# Shaping a minibinder for orotate phosphoribosyltransferase

A phenylalanine sits on a strand of orotate phosphoribosyltransferase, with a tryptophan and a proline nearby and charged residues around them. This site is the target of a 65-residue minibinder.

Target sequence: MESKTKEKLIKKLKEIGVVKKRRVNLKHAGISNFYVDIKKAYGEPKILDMIGKCIWKQIDKNITCVAAAGYGGIPLAAAVSGKYGLKLVLVREKPKEHGMNVWIDGYMPKKGDKVWIVDDVLTTGKSIKHIIKVIKKTDAKIFGCSVVVKRGDGQTDIPLFYILGAEDLL

Starting binder: NILKDAEKLARRYFGEDKLKKVVAKRKGKLVEVKFISTDGDEFPMSVKYSNLSEEDIRRVERLMQ

Backbone model:
């Protein structure tokens, strides 16, 4: 059943065209450049629900909060939060000008909170590193992160789980 | 610690008796680890090699043989 769910997700993602080629037509044969637009899937309620279920299955049951930043992560985090009862931590990409916690909207993590980070695609890991840095200034603990697609070797200081590699979509 | 914790998550994901094997591959500064169920389901992760405990490193090195 789990492998059928992954197969269904791959099929649906291919059908809506989340993989786009960047190849310049002046080059010889061979496909070497592509990118993955998972945000396209967020526009489809049934696909977003499937992705959220897959992410939820990776999340430790003791987790109290899901955290994300930007358009890549926040829609997924919100879907998981609302369906599975996790508090939603919204990490800003730019700080507020005023206030005590200029980097965080939504739920403020506290001592005893256990945080899981979500995002759409891992490439360099810069987005996840930013989220880690922000949350480490709170008293909460970060346990891991999940992405829908891993397409790069970006390094993070926490375990990274993923549903698909980029090769699954080619 | 990290791999032991990830294995607990993988067993919960698959079912406690359904973990079949674990494979690991080093890729530069990262270790890619894949937990594989008896049904062929995969639970993949990556982690910095430098973040692994000595116990986890020994396990990874055995898996990569």

All structures and binding effects here are computed, not measured, and may be mistaken. Every substitution is in the binder, and each variant is compared with the baseline, the best design so far.

## Met45 to Leu, Ser46 to Asn

On the binder's third strand, Met45 packs against target Pro159 and Phe161, while Ser46 forms a backbone hydrogen bond with target Leu160. Can both be replaced?

The predicted effect is strongly negative, and no reliable complex emerges. Either substitution might disturb the strand pairing.

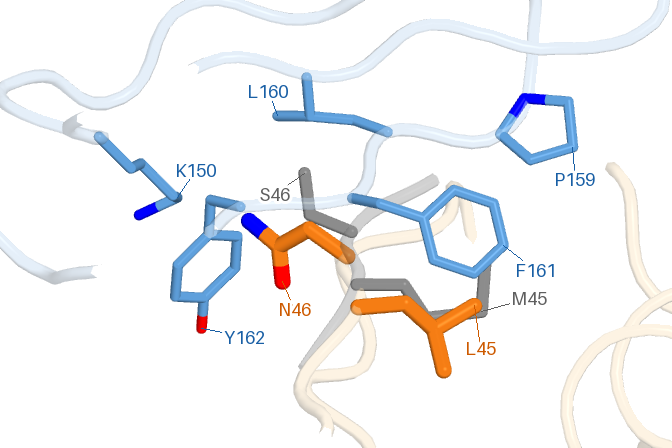
Met45 to Leu and Ser46 to Asn near target Pro159, Leu160 and Phe161, with old side chains gray, new ones orange and target residues blue. Dashes in these pictures mark polar contacts in a single prediction; the text follows the consensus of the predictions, so the two can differ.

## Ser46 to Phe

Ser46 holds target Leu160 through its backbone. Does its side chain matter?

Phenylalanine has a large negative predicted effect, again leaving the binder's placement uncertain. The ring is probably too bulky where the two backbones meet.

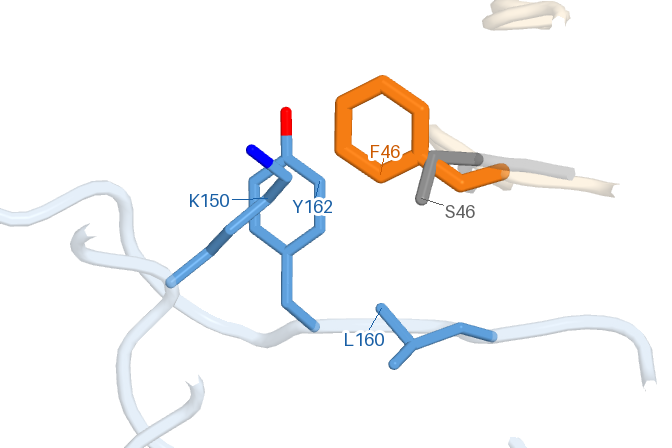
Ser46 to Phe near target Lys150, Leu160 and Tyr162.

## Leu9 to Glu, Glu32 to Arg

Leu9, in the first helix, touches target Asp60, Trp116 and Phe161. Glu32, on the second strand, forms a salt bridge with target Lys150 but lies near Asp153. What does rearranging charge do?

The prediction is sharply negative, with no dependable docking. Glutamate may be costly among aromatic rings, and arginine may repel Lys150.

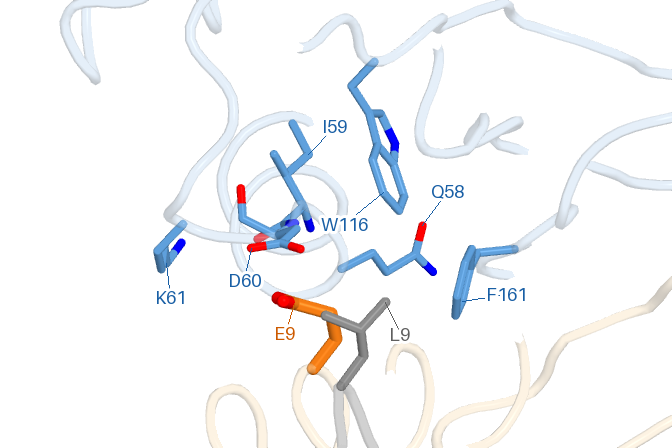
Leu9 to Glu near target Asp60, Trp116 and Phe161.

## Arg12 to Met

Arg12, in the first helix, rests against target Lys61. Would an uncharged chain suit that neighbor?

The predicted effect is negative. Methionine still touches Lys61, so the contacts leave the decline unexplained.

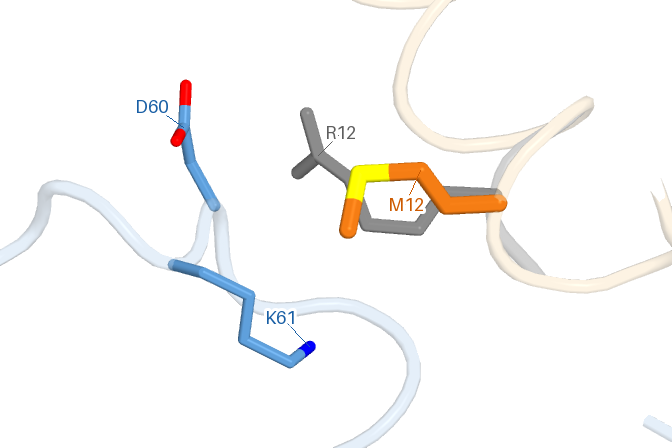
Arg12 to Met near target Asp60 and Lys61.

## Arg12 to Asn, Ser46 to Ala

What if both Arg12, against target Lys61, and Ser46, paired with target Leu160, become smaller?

Together they have a positive predicted effect, and both enter the baseline. Asn12 has no lasting target contact, while Ala46 keeps the backbone bond and packs against Lys150. A small nonpolar group may fit well there, but either substitution could supply the gain.

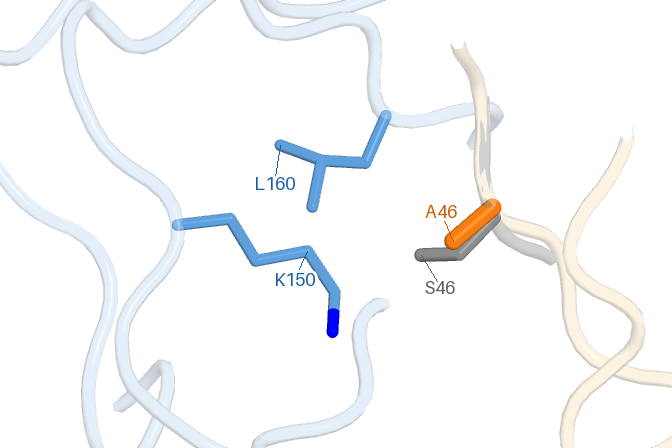
Ser46 to Ala near target Lys150 and Leu160.

## Lys8 to Arg, Asn51 to Leu

Lys8, in the first helix, has no regular partner, and loop residue Asn51 hydrogen-bonds to the backbone of target Asp157. How does changing both turn out?

The predicted effect is positive, and the baseline takes both. Arg8 forms a salt bridge with target Asp60, and Leu51 trades the hydrogen bond for packing on Asp157. Either contact could help.

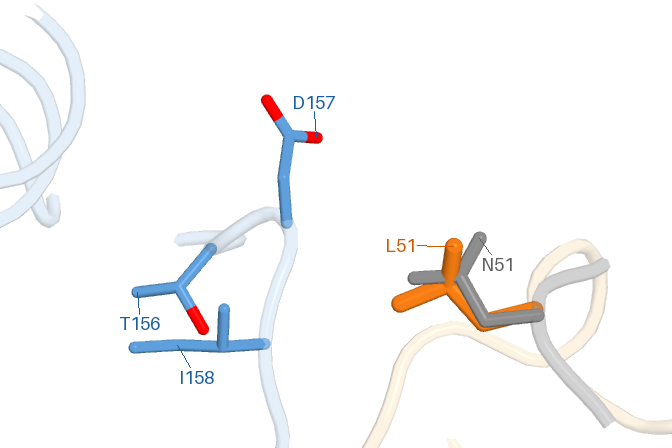
Asn51 to Leu near target Thr156, Asp157 and Ile158.

## Leu9 to Asn, Tyr13 to Glu

Leu9 meets the target's aromatic pair, while Tyr13, a helical turn later, touches target Met1 and Lys57 and hydrogen-bonds to Met1's backbone. Can smaller polar residues serve?

A large negative effect is predicted. Glu13 gains a salt bridge with Lys61 but loses Met1, and Asn9 only grazes Asp60. The lost hydrophobic packing probably outweighs the new charge pair.

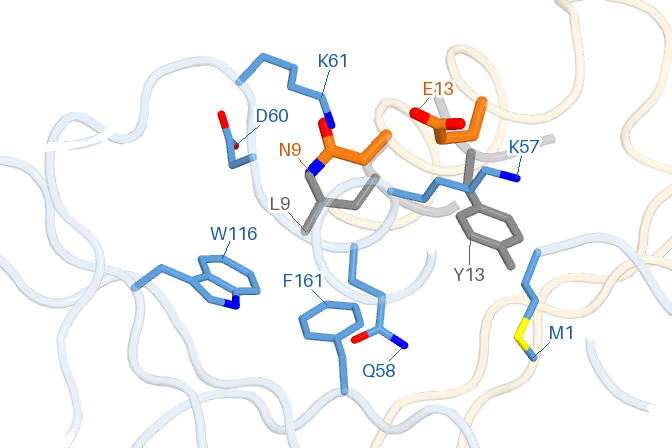
Leu9 to Asn and Tyr13 to Glu near target Met1, Lys57, Lys61, Trp116 and Phe161.

## Tyr13 to Ile, Met45 to Phe

Tyr13 lies against target Met1 and Lys57, and Met45 against target Phe161. Are other hydrophobic shapes equivalent?

The predicted effect is heavily negative, and no trustworthy arrangement appears. Isoleucine may lack tyrosine's reach, or a rigid ring may fit poorly in place of flexible methionine.

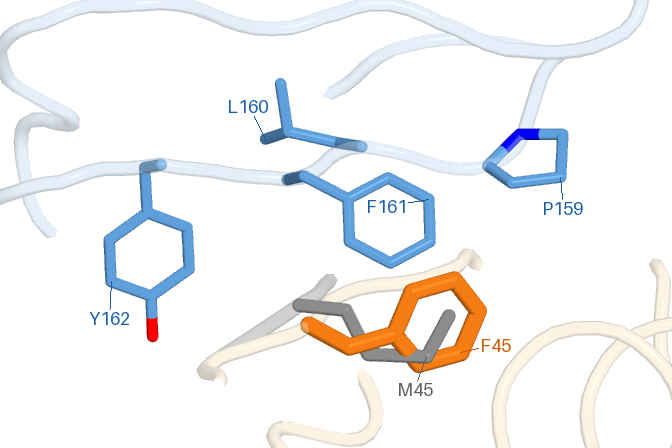
Met45 to Phe near target Pro159 and Phe161.

## Leu9 to Arg, Lys48 to Asn

Leu9 borders target Asp60 as well as the rings. Lys48, on the third strand, packs on target Gln155 and Thr156 and pairs with Asp157. What follows from this exchange?

The prediction is strongly negative. Arg9 forms a salt bridge with Asp60 but leaves Phe161, while Asn48 only hydrogen-bonds to Gln155. Uncovering Phe161 is a plausible cost, though the substitutions cannot be separated.

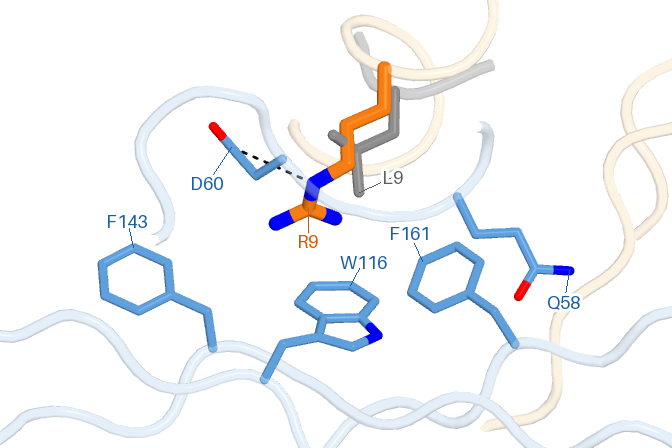
Leu9 to Arg near target Asp60, Trp116 and Phe161.

## Asp41 to Ala, Lys48 to Gln

Asp41, on the third strand, touches the target's first three residues and hydrogen-bonds to Ser3's backbone. Lys48 pairs with target Asp157. How much do these charges contribute?

The predicted effect is about neutral, and the baseline stands. Ala41 touches only Glu2, while Gln48 packs on and hydrogen-bonds to Gln155. Neither charge seems essential, although opposing effects could cancel.

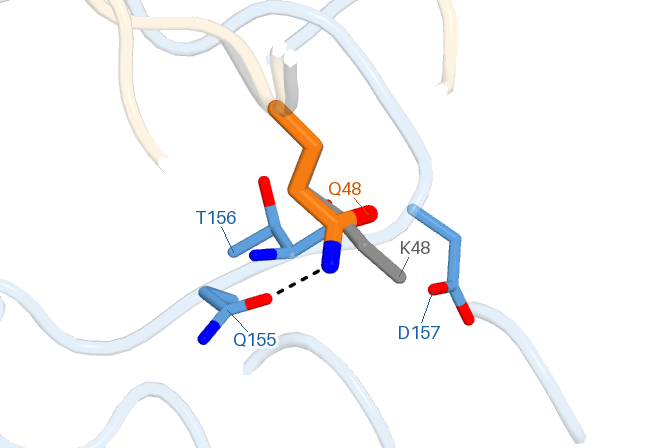
Lys48 to Gln near target Gln155, Thr156 and Asp157.

## Leu9 to Phe

Leu9 sits against target Trp116 and Phe161. Would another ring suit them?

The predicted effect is large and negative. Phe9 keeps the same partners, but binder Lys29 loses target Gln155 and binder Leu30 loses Asp153. The extra bulk may shift the whole binder.

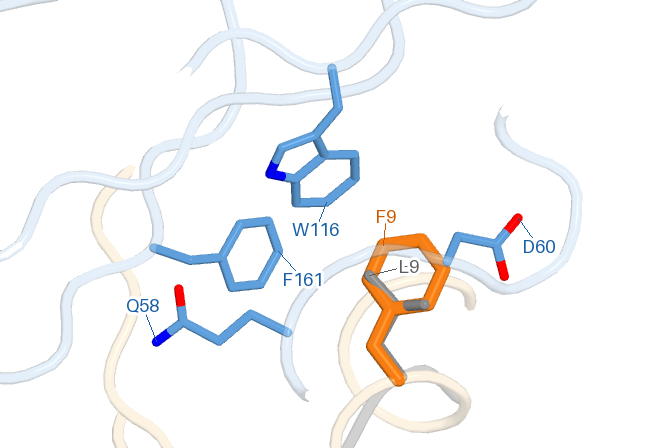
Leu9 to Phe near target Asp60, Trp116 and Phe161.

## Lys48 to Tyr

Could tyrosine replace Lys48 along target Gln155, Thr156 and Asp157?

The prediction is negative. Tyr48 keeps the packing and bonds to Gln155's backbone, but the salt bridge goes, as does binder Lys29's contact with Gln155. Since the glutamine variant tolerates losing the charge, ring bulk is the likelier problem.

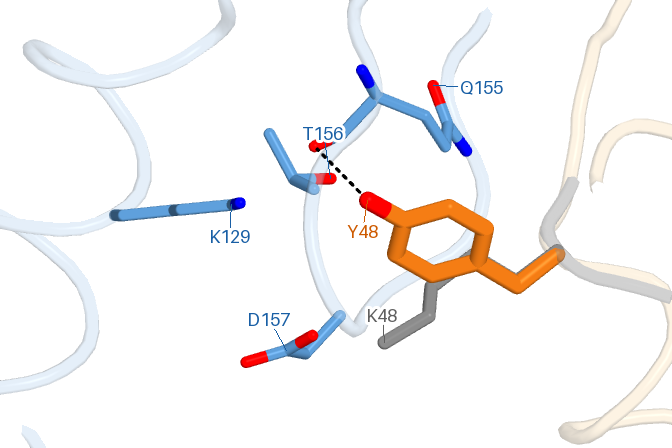
Lys48 to Tyr near target Gln155, Thr156 and Asp157.

## Tyr13 to Leu, Pro44 to Gln

Tyr13 reaches target Met1 and Lys57. Pro44, on the third strand, packs on target Tyr162 and shares a backbone bond with it. What happens without these rings?

A strongly negative effect is predicted. Gln44 keeps Tyr162 and adds a bond to Ile163's backbone, but Leu13 loses Met1. Binder Leu9 also leaves Trp116, suggesting a less well-seated helix.

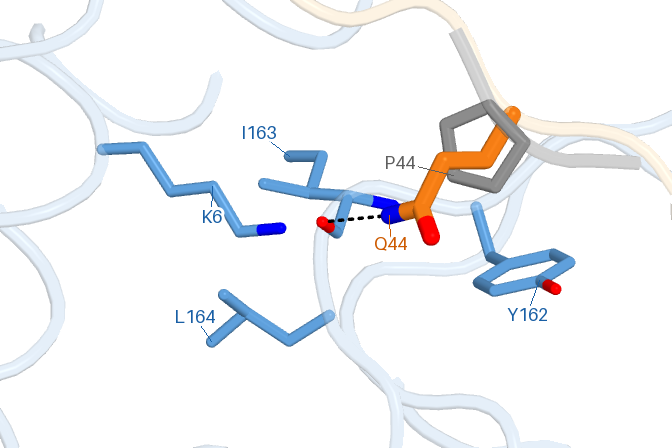
Pro44 to Gln near target Tyr162 and Ile163.

## Pro44 to Arg, Met45 to Tyr

Pro44 and Met45 lie against target Tyr162 and Phe161. Is there room for larger residues?

The predicted effect is negative. Arg44 pairs with target Asp168 but approaches positively charged Lys6, and Tyr45 adds Pro159. Binder Ile2 loses Pro159 and Asp41 loses its bond to Ser3, so the additions may displace existing contacts.

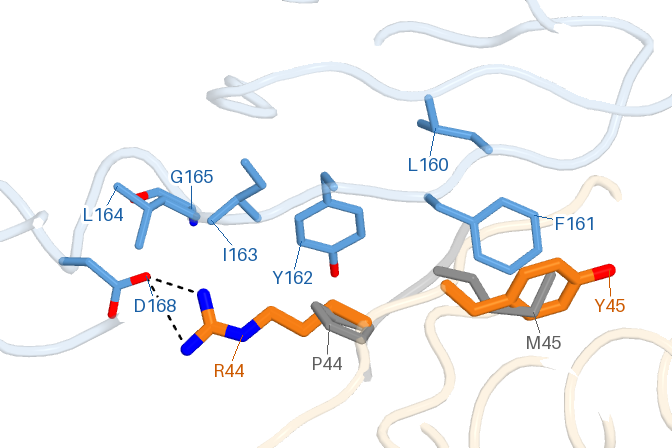
Pro44 to Arg and Met45 to Tyr near target Phe161, Tyr162 and Asp168.

## Glu32 to His, Asp41 to Arg

Glu32 pairs with target Lys150, and Asp41 holds the start of the target chain. How does removing both acids fare?

Their joint predicted effect is negative. His32 merely brushes Lys150 and Tyr162, and Arg41 retains only packing on Ser3. The lost salt bridge may matter, since the Ala41 variant copes without aspartate.

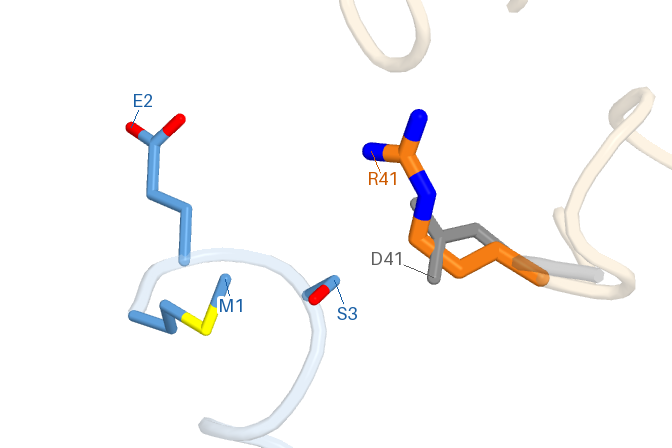
Asp41 to Arg near target Met1, Glu2 and Ser3.

## Ala6 to Met, Lys27 to Arg

Ala6, in the first helix, touches target Phe161. Lys27, on the first strand, forms a salt bridge with target Asp153. What does extra length bring?

The predicted effect is steeply negative. Met6 contacts Pro159 instead of Phe161, and binder Ile2 loses Pro159. Arg27 keeps its bridge but nears target Lys150. Crowding, repulsion or both could be responsible.

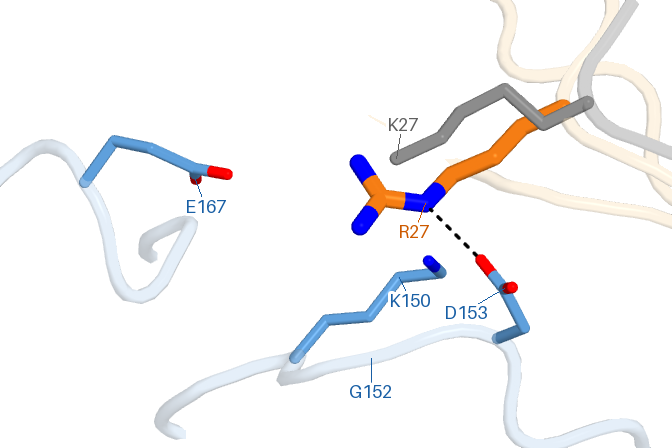
Lys27 to Arg near target Lys150 and Asp153.

## Asp5 to Trp

Asp5, in the first helix, makes no consistent target contact. What would tryptophan do here?

The predicted effect is positive, and Trp5 joins the baseline. It packs against target Trp116, Phe143, Pro159 and Phe161 and hydrogen-bonds to Asp60. Binder Val47 gains Pro159, while Arg8 loses its salt bridge. The indole probably fills unused hydrophobic space while offering its NH to the aspartate.

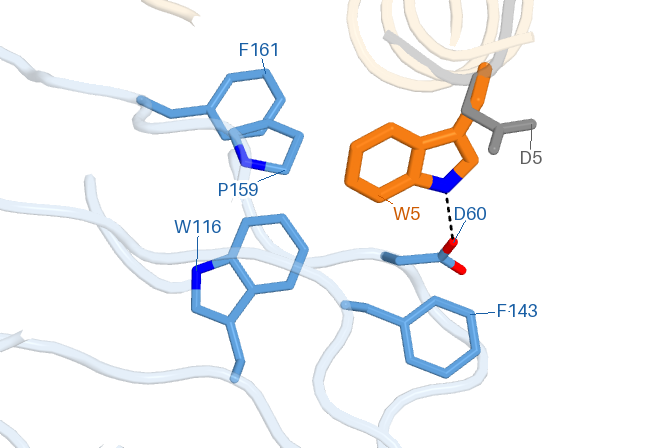
Asp5 to Trp near target Asp60, Trp116, Phe143, Pro159 and Phe161.

## The resulting design

The best design carries Trp5, Arg8, Asn12, Ala46 and Leu51. Its interface is confidently modelled, and the combined predicted effect relative to the start is strongly positive.

Final binder: NILKWAERLARNYFGEDKLKKVVAKRKGKLVEVKFISTDGDEFPMAVKYSLLSEEDIRRVERLMQ

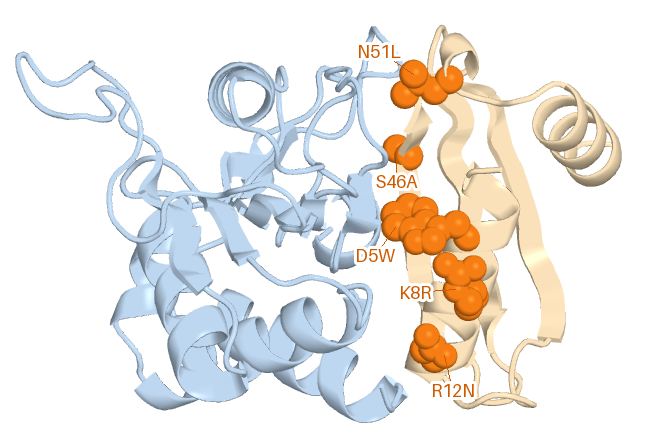
The final complex, with the target pale blue, the binder pale orange and substituted side chains as orange spheres.

## What this target wants

The predictions favor close hydrophobic packing around target Phe161, supplied by binder Trp5, Ala6, Leu9, Phe43 and Met45. Size matters by position: tryptophan suits 5, whereas leucine outperforms phenylalanine at 9. Every variant with a polar residue at 9 fares poorly. Keeping Ala6, Tyr13, Pro44 and Met45 looks prudent, although they are only replaced in paired substitutions.

They also favor backbone pairing of binder positions 44 and 46 with target Tyr162 and Leu160, with a small side chain at 46. Around this core, the favored design has Lys27 facing target Asp153, Glu32 facing Lys150, and Lys48 facing Asp157, where glutamine also appears tolerable.

The predictions argue against rings at binder positions 9, 46 and 48, and against giving up core packing for a new salt bridge.